# Fitting a helical minibinder to a bacterial PAS domain

How does a small protein cover a patch of oily side chains when charged groups and backbone hydrogen-bonding sites lie all around it? That was the problem posed by this site on a bacterial PAS domain S-box protein.

Target sequence: MAEPALVFAEPSGVVRIWNSGAESLFGHPAAEAIGQTLDLIVPPDYRERHWAGYRAAMAASDGNIDHASFNIPALHRDGTVMRVEVRLLVLHDSRNRVAGAMAVFSADEETAPSLPRL

Starting binder, 63 residues: QLIISLSEKYKKENIRAYLVIIKLYKKNPANKPEDDDFAKFIKEIEKEFKKDGDFKKEYKKFL

The predicted pose of the binder on its target:
Amino acid sequence: MAEPALVFAEPSGVVRIWNSGAESLFGHPAAEAIGQTLDLIVPPDYRERHWAGYRAAMAASDGNIDHASFNIPALHRDGTVMRVEVRLLVLHDSRNRVAGAMAVFSADEETAPSLPRL
Amino acid sequence: QLIISLSEKYKKENIRAYLVIIKLYKKNPANKPEDDDFAKFIKEIEKEFKKDGDFKKEYKKFL
């Protein structure tokens, strides 16, 4: 079974977690992806819509985004655009401030991705 | 109390997300020294997990 792709980004959109599933799905090794923004995997013509949604999620202005699943276009390192299923979890720190978002991706349309077992 | 119990509906999945982040953060050789806000977030979450029996219960369920 393929390992789900896991990406965690700060509220700014800077990537801090990029697992082996994300390396396989998007083609970027973790060393390349960490420190970059999510533009790394967002096709140029989708970036405006992506960042509007991301900022709404980080501002907690649309509670329906947290734990939601959706199908989006994503950019592979080789320049191809693919459809992925994503589940977005908005995470908070101990002061209940938004700490960022974890995204779980799948390359197919079958089901929303699940978090892997530890 | 557990800082990640913002909603009873999603409590289990949120606990799993924090566990996954801690595990992946510790495995990633690109991580930076402690003066970074993300590193502070990780330490804060680990500290809360030491105090919280619900976290340990959820961790056992994943094994």
């Amino acid at each position: 079974m393929a390992e789900p792709a896991l990406v965690f980004a700060e509220p700014s959109g800077v990537v801090r977690i990029w697992n082996s599933g994300a390396e396989s799905l998007f083609g970027h090794p973790a060393a390349e992806a960490i420190g970059q923004t999510l533009d790394l995997i967002v096709p140029p013509d989708y970036r405006e819509r992506h960042w509007a949604g991301y900022r709404a999620a980080m501002a907690a202005s649309d509670g329906n985004i947290d734990h939601a699943s959706f199908n989006i276009p994503a950019l592979h390192r080789d320049g191809t655009v693919m459809r992925v299923e994503v589940r977005l979890l908005v995470l908070h720190d101990s002061r209940n401030r938004v700490a960022g978002a974890m995204a779980v991706f799948s390359a197919d349309e079958e089901t929303a991705p699940s978090l892997p077992r530890l | 109390q557990l800082i990640i119990s913002l909603s009873e509906k999603y409590k289990k999945e949120n606990i799993r997300a924090y566990l996954v982040i801690i595990k992946l953060y510790k495995k990633n050789p690109a991580n930076k020294p402690e003066d970074d806000d993300f590193a502070k977030f990780i330490k804060e979450i680990e500290k809360e997990f030491k105090k919280d029996g619900d976290f340990k219960k959820e961790y056992k369920k994943f094994l």

Every structure and every effect on binding here was computed, with a model judging the interface, and none was measured. Each design was made from the best one so far, the incumbent, and compared with it.

## Helix 1 and the target's strands

The first design combined N14->M and K23->M, and predicted binding was unchanged. Position 14 traded a hydrogen bond to target H67 for packing on target L91, while M23 lay against target L118 as the lysine had. The starting binder remained the incumbent.

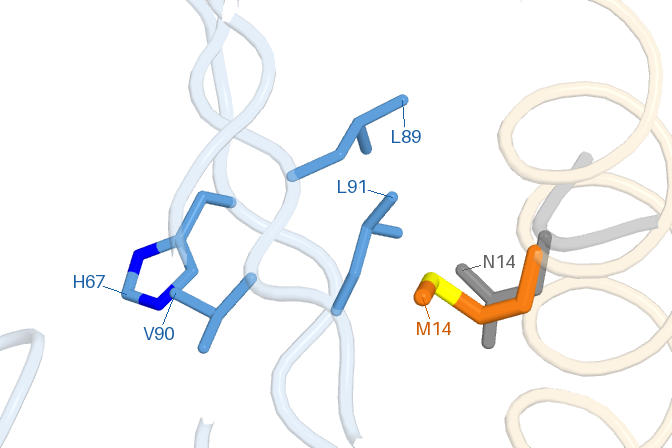
N14->M near target H67 and L91, with the old side chain gray, the new one orange and target residues blue. In every panel, a dashed line is a polar contact in that particular model; some don't hold up in repeat predictions, and the text doesn't count them.

With E13->M, I21->F, L24->V and F62->Q, predicted binding was far weaker. The model could not place this binder reliably. The original side chains had supplied a salt bridge to target R87 and packing on target F8, M102, I17 and L118, so no single replacement could be blamed.

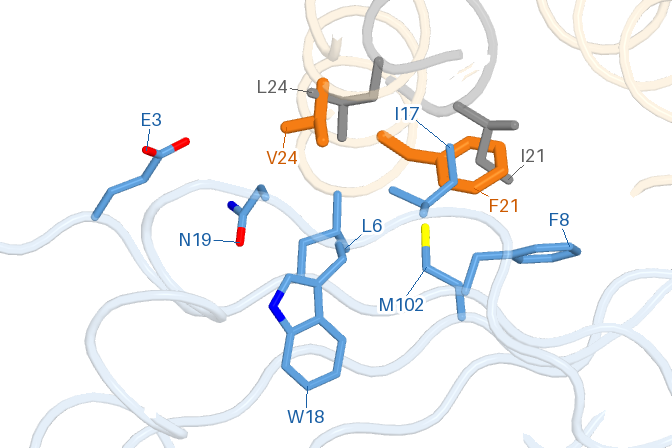
I21->F and L24->V among target F8, I17, N19 and M102.

Next came N14->Q and K32->Y, and predicted binding improved. The pose shifted, and the longer amide at 14 left target H67 to pack on target L91 and hydrogen-bond to the backbone of target H92. In the loop after helix 1, K32 had lacked a steady partner, whereas tyrosine packed on target I34 and bonded to the backbone of target R16. Either replacement may have helped, and both entered the incumbent.

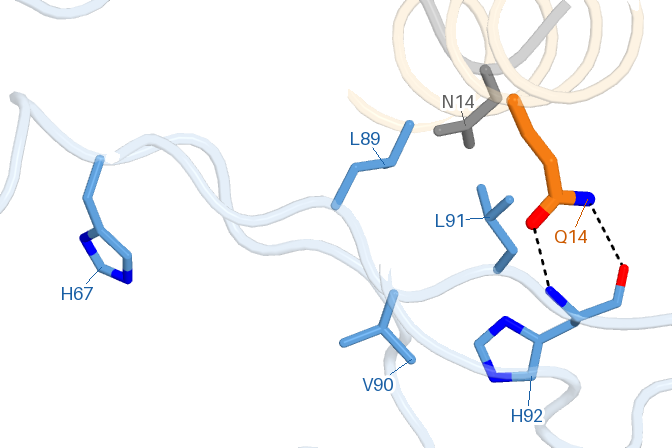
N14->Q near target H67, L91 and H92.

## The loop and its flanking helices

N31->L alone left predicted binding about the same. Leucine kept the loop's contact with target I34 and added target A31, but elsewhere binder Y10 lost its hydrogen bond to target H92, and some packing disappeared. The gains and losses may have cancelled, and N31 stayed.

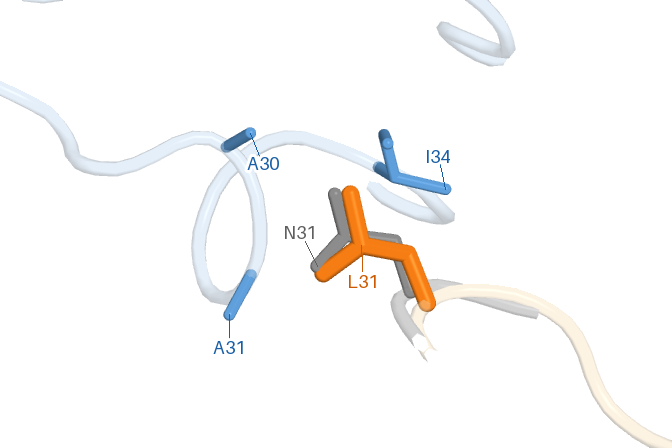
N31->L beside target A30, A31 and I34.

A design with E13->R, A17->E, K23->S and E48->R was much less likely to bind, by the model. No dependable pose emerged. Arginine put a positive charge where E13 had paired with target R87, and glutamate put a negative one where A17 had touched the oily target L91. Both were plausible culprits, though neither was tested alone.

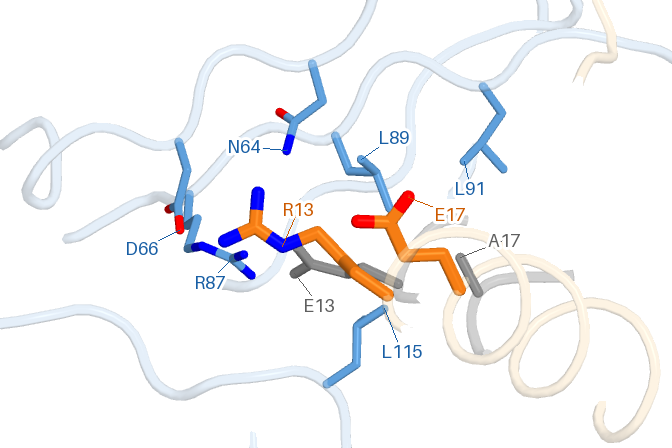
E13->R and A17->E near target R87, L89 and L91, with the variant laid onto the earlier pose.

For Y25->F with Y32->W, the predicted effect was strongly negative. The binder's placement again became uncertain. Y25 had only grazed target I17, while Y32 had bonded to the backbone of target R16. Both replacements removed a hydroxyl, and the larger tryptophan may also have fitted poorly against target I34.

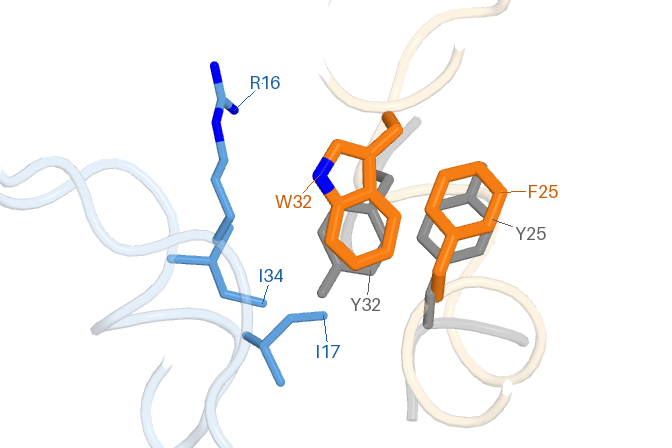
Y25->F and Y32->W near target R16, I17 and I34.

D37->P made no appreciable difference to predicted binding. Neither side chain at this helix 2 position made steady contact with the target, and the incumbent stood.

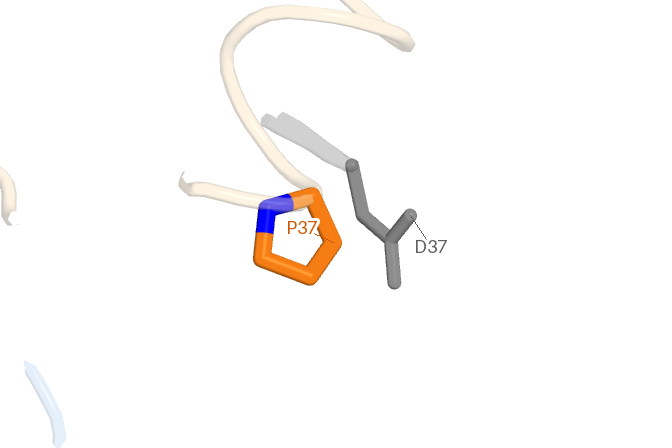
D37->P, with no target residue close enough to draw.

## Contacts around target H92, I17 and the tail

Y18->M with L24->K sharply reduced predicted binding. There was no trustworthy pose to inspect. Y18 had packed on target L91 and H92 and bonded to the latter's backbone, which methionine's side chain could not do. L24 had rested on target I17 and N19, where a charge may have been costly to bury.

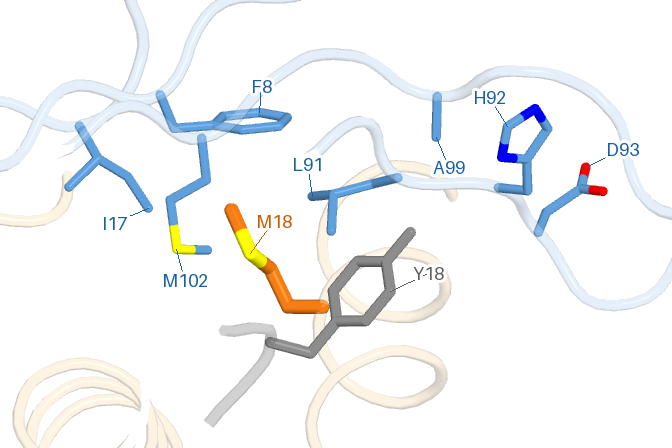
Y18->M near target L91, H92 and D93.

Predicted binding was weaker with Y32->Q and F62->W. On helix 3, tryptophan extended the contact with target L118 to target P116 and R117. Glutamine, however, lost the tyrosine's hold on target R16 and I34, and hydrogen bonds from binder Y10 and Q14 vanished too. More contact with the target's tail apparently did not compensate.

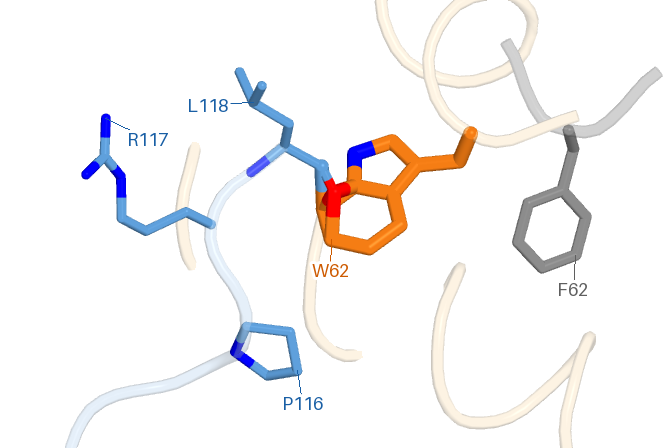
F62->W against target P116, R117 and L118, with the old binder laid onto the new pose.

Q14->N with Y18->M left predicted binding essentially level. Asparagine still bonded to the backbone of target H92, and methionine kept the packing on target L91 and H92 without the tyrosine's hydrogen bond. That tolerance suggested L24->K had been the main trouble in the earlier pair. The incumbent did not change.

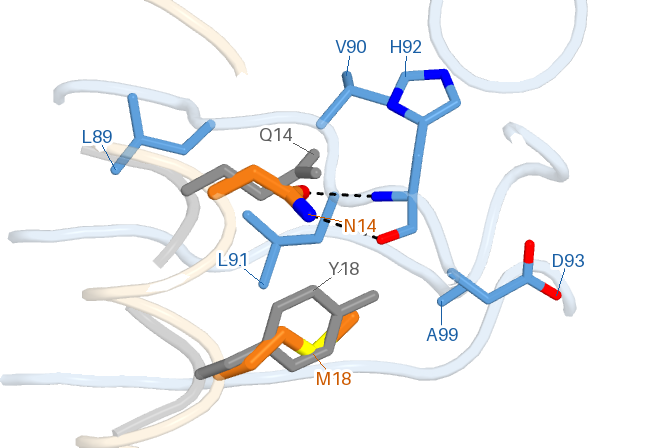
Q14->N and Y18->M beside target L91 and H92.

The design carrying E13->I, L24->F, E44->D and K60->E was more likely to bind, by the model. Isoleucine kept the packing on target L89 without the salt bridge to target R87, so that charge pair appeared dispensable. Phenylalanine added target W18 to leucine's contacts, plausibly through its broader face. On helix 2, D44 gained hydrogen bonds to target S94 despite the nearby like charge of target D93, while position 60 stayed off the interface. All four were carried forward, with the credit undivided.

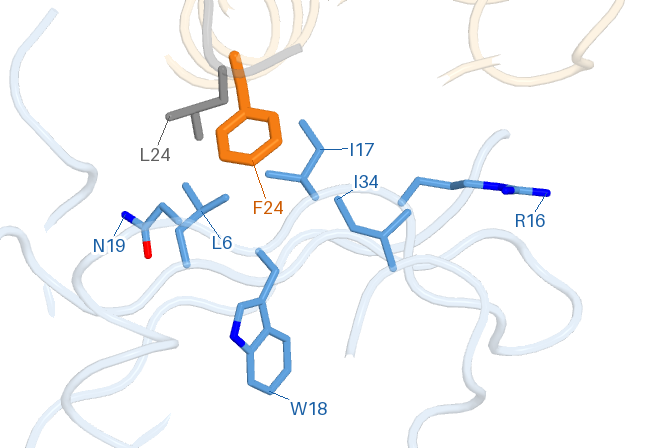
L24->F against target I17, W18 and N19.

K9->R had a neutral predicted effect. Neither basic side chain held on to the target, and small packing gains elsewhere were not enough to displace the incumbent.

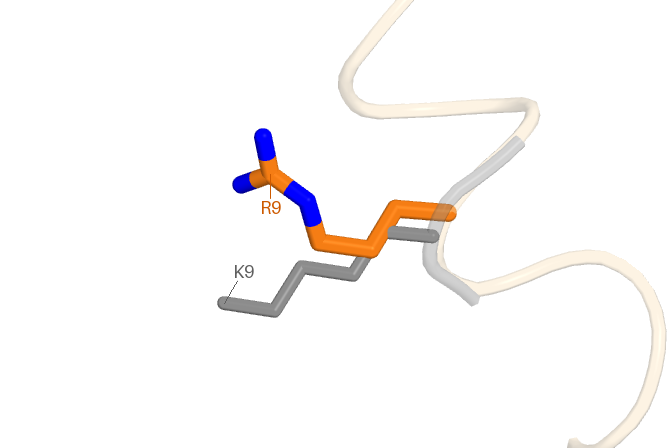
K9->R, with the old binder laid onto the new pose and no target residue close enough to draw.

## Nonpolar packing from target L6 to I34

K12->L, Y18->S, F24->L and F62->N together reduced predicted binding. Serine, probably too short, lost touch with target L91 and H92, and L24 gave up target W18 while picking up target L6. N62 still met target L118, and position 12 had no partner in either form. The emptied site at 18 was a likely contributor.

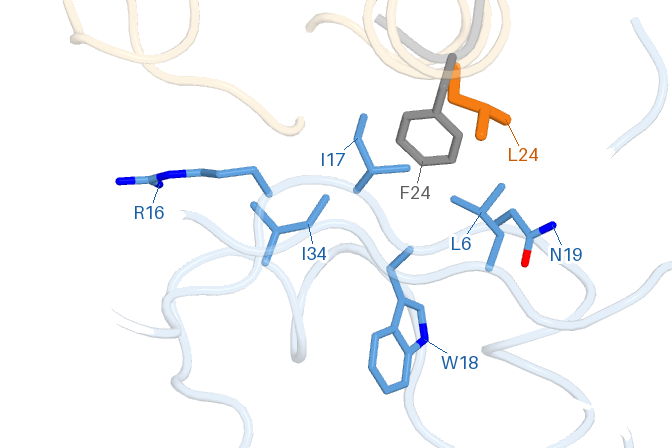
F24->L near target L6, I17, W18 and N19.

With Q14->N, F24->V, N31->I and D36->Q, predicted binding became much weaker. Valine no longer reached target W18, and Q36 lost the salt bridge to target R16. N14 and I31 merely brushed the target. Backbone hydrogen bonds from binder Y32 and D44 also disappeared, suggesting a broadly loosened interface.

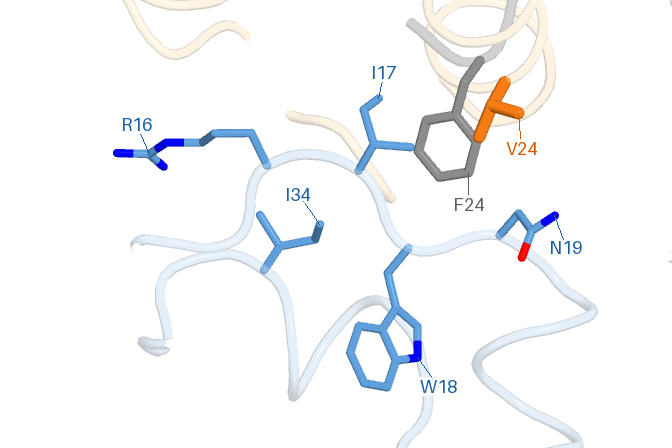
F24->V near target I17, W18 and N19.

The predicted effect of Y18->H with I21->V was negative. Histidine kept the backbone bond to target H92 but no longer packed on that residue. Valine, a carbon shorter than isoleucine, retained target F8 and I17 but lost target L91 and M102, perhaps leaving the central patch underfilled.

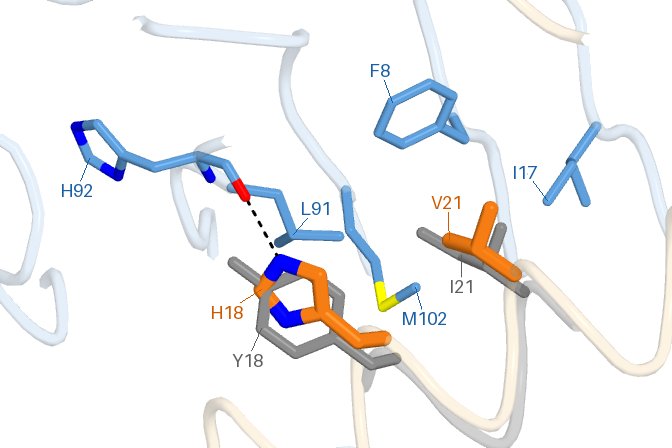
Y18->H and I21->V among target F8, I17, L91, H92 and M102.

S5->T with V20->I also weakened predicted binding. Position 5 stayed clear of the target, while isoleucine added target L6 and L115 to valine's contact with target L118. Meanwhile binder F24 lost target W18, and binder F49 lost target D93 and S94. The extra bulk may have disturbed the fit elsewhere.

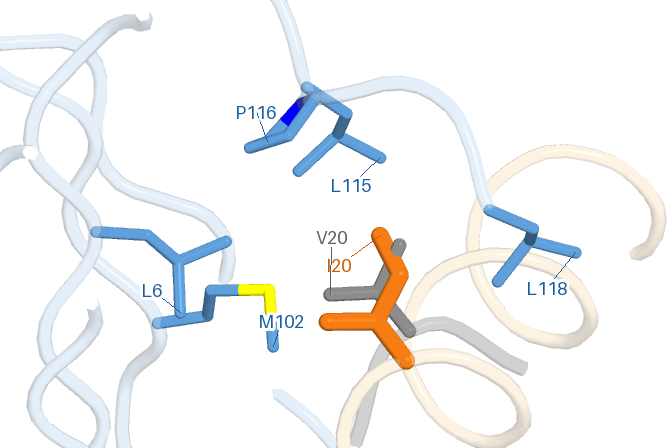
V20->I near target L6, L115 and L118.

N31->L, tried on the current incumbent, made predicted binding stronger. Here the asparagine had no steady partner, whereas leucine packed on target A30, A31 and I34. Binder F24 also reached target I34, although binder D36 lost its salt bridge to target R16. This replacement had been neutral before, so its value seemed to depend on its surroundings, possibly the ring at 24. It joined the incumbent.

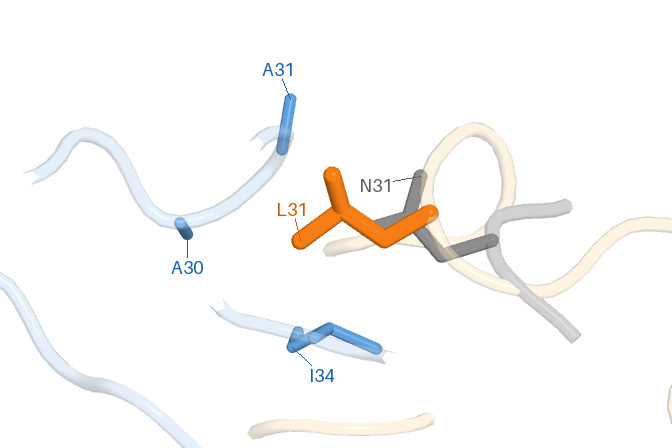
N31->L beside target A30, A31 and I34.

Y18->H on its own was less likely to bind, by the model. Histidine kept both the packing on target L91 and the backbone bond to target H92, so the local contacts did not explain the result. Farther away, binder R16 and D44 lost bonds to the backbones of target P116 and S94, while binder Q14 gained contacts.

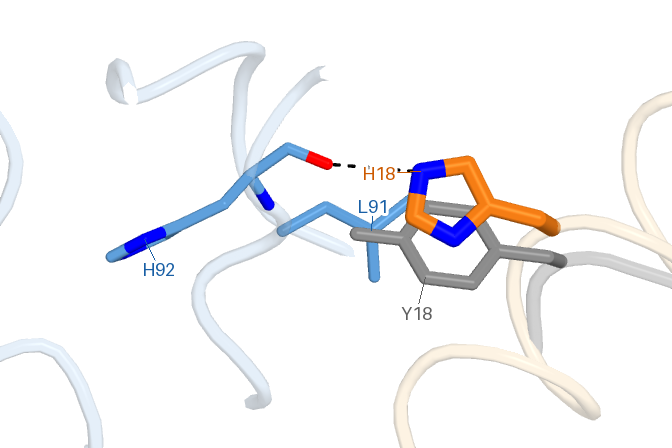
Y18->H beside target L91 and H92.

## What the target wants

The best design carried E13->I, N14->Q, L24->F, N31->L, K32->Y, E44->D and K60->E. Its predicted binding was far stronger than the starting binder's, and the model was confident in the interface.

Final binder: QLIISLSEKYKKIQIRAYLVIIKFYKKNPALYPEDDDFAKFIKDIEKEFKKDGDFKKEYEKFL

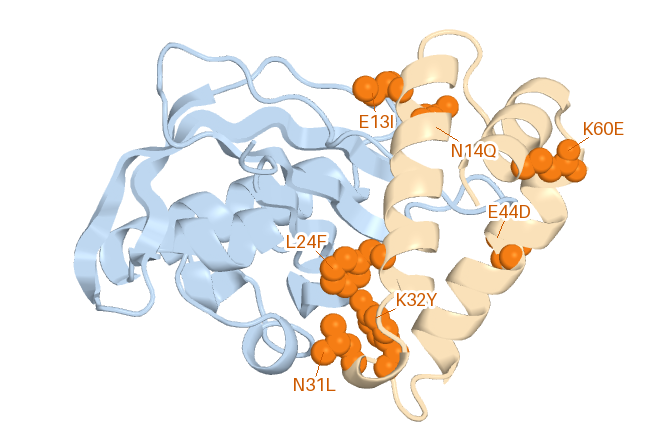
The final complex, with the target pale blue, the binder pale orange and the side chains that differed from the start as orange spheres.

The predictions favored a nonpolar face on the binder's helix 1: I13 on target L89, small A17 on target L91, V20 on target L6 and L118, I21 on target F8 and M102, and aromatic F24 over target I17 and W18. Leucine at 31 extended that surface to target A30, A31 and I34 once the neighboring replacements were in place. Binder F38 and F41 added packing but were never varied.

Around this core, the predictions favored side chains that bonded to the target's backbone: Y18 to target H92, Y32 to target R16 and D44 to target S94. The salt bridges to target R87 and R16 appeared expendable.

They argued against histidine at 18 and, less certainly because the replacements came in groups, against serine there, charge at 17 or 24, valine at 21 or 24, extra bulk at 20 and giving up the tyrosine at 32.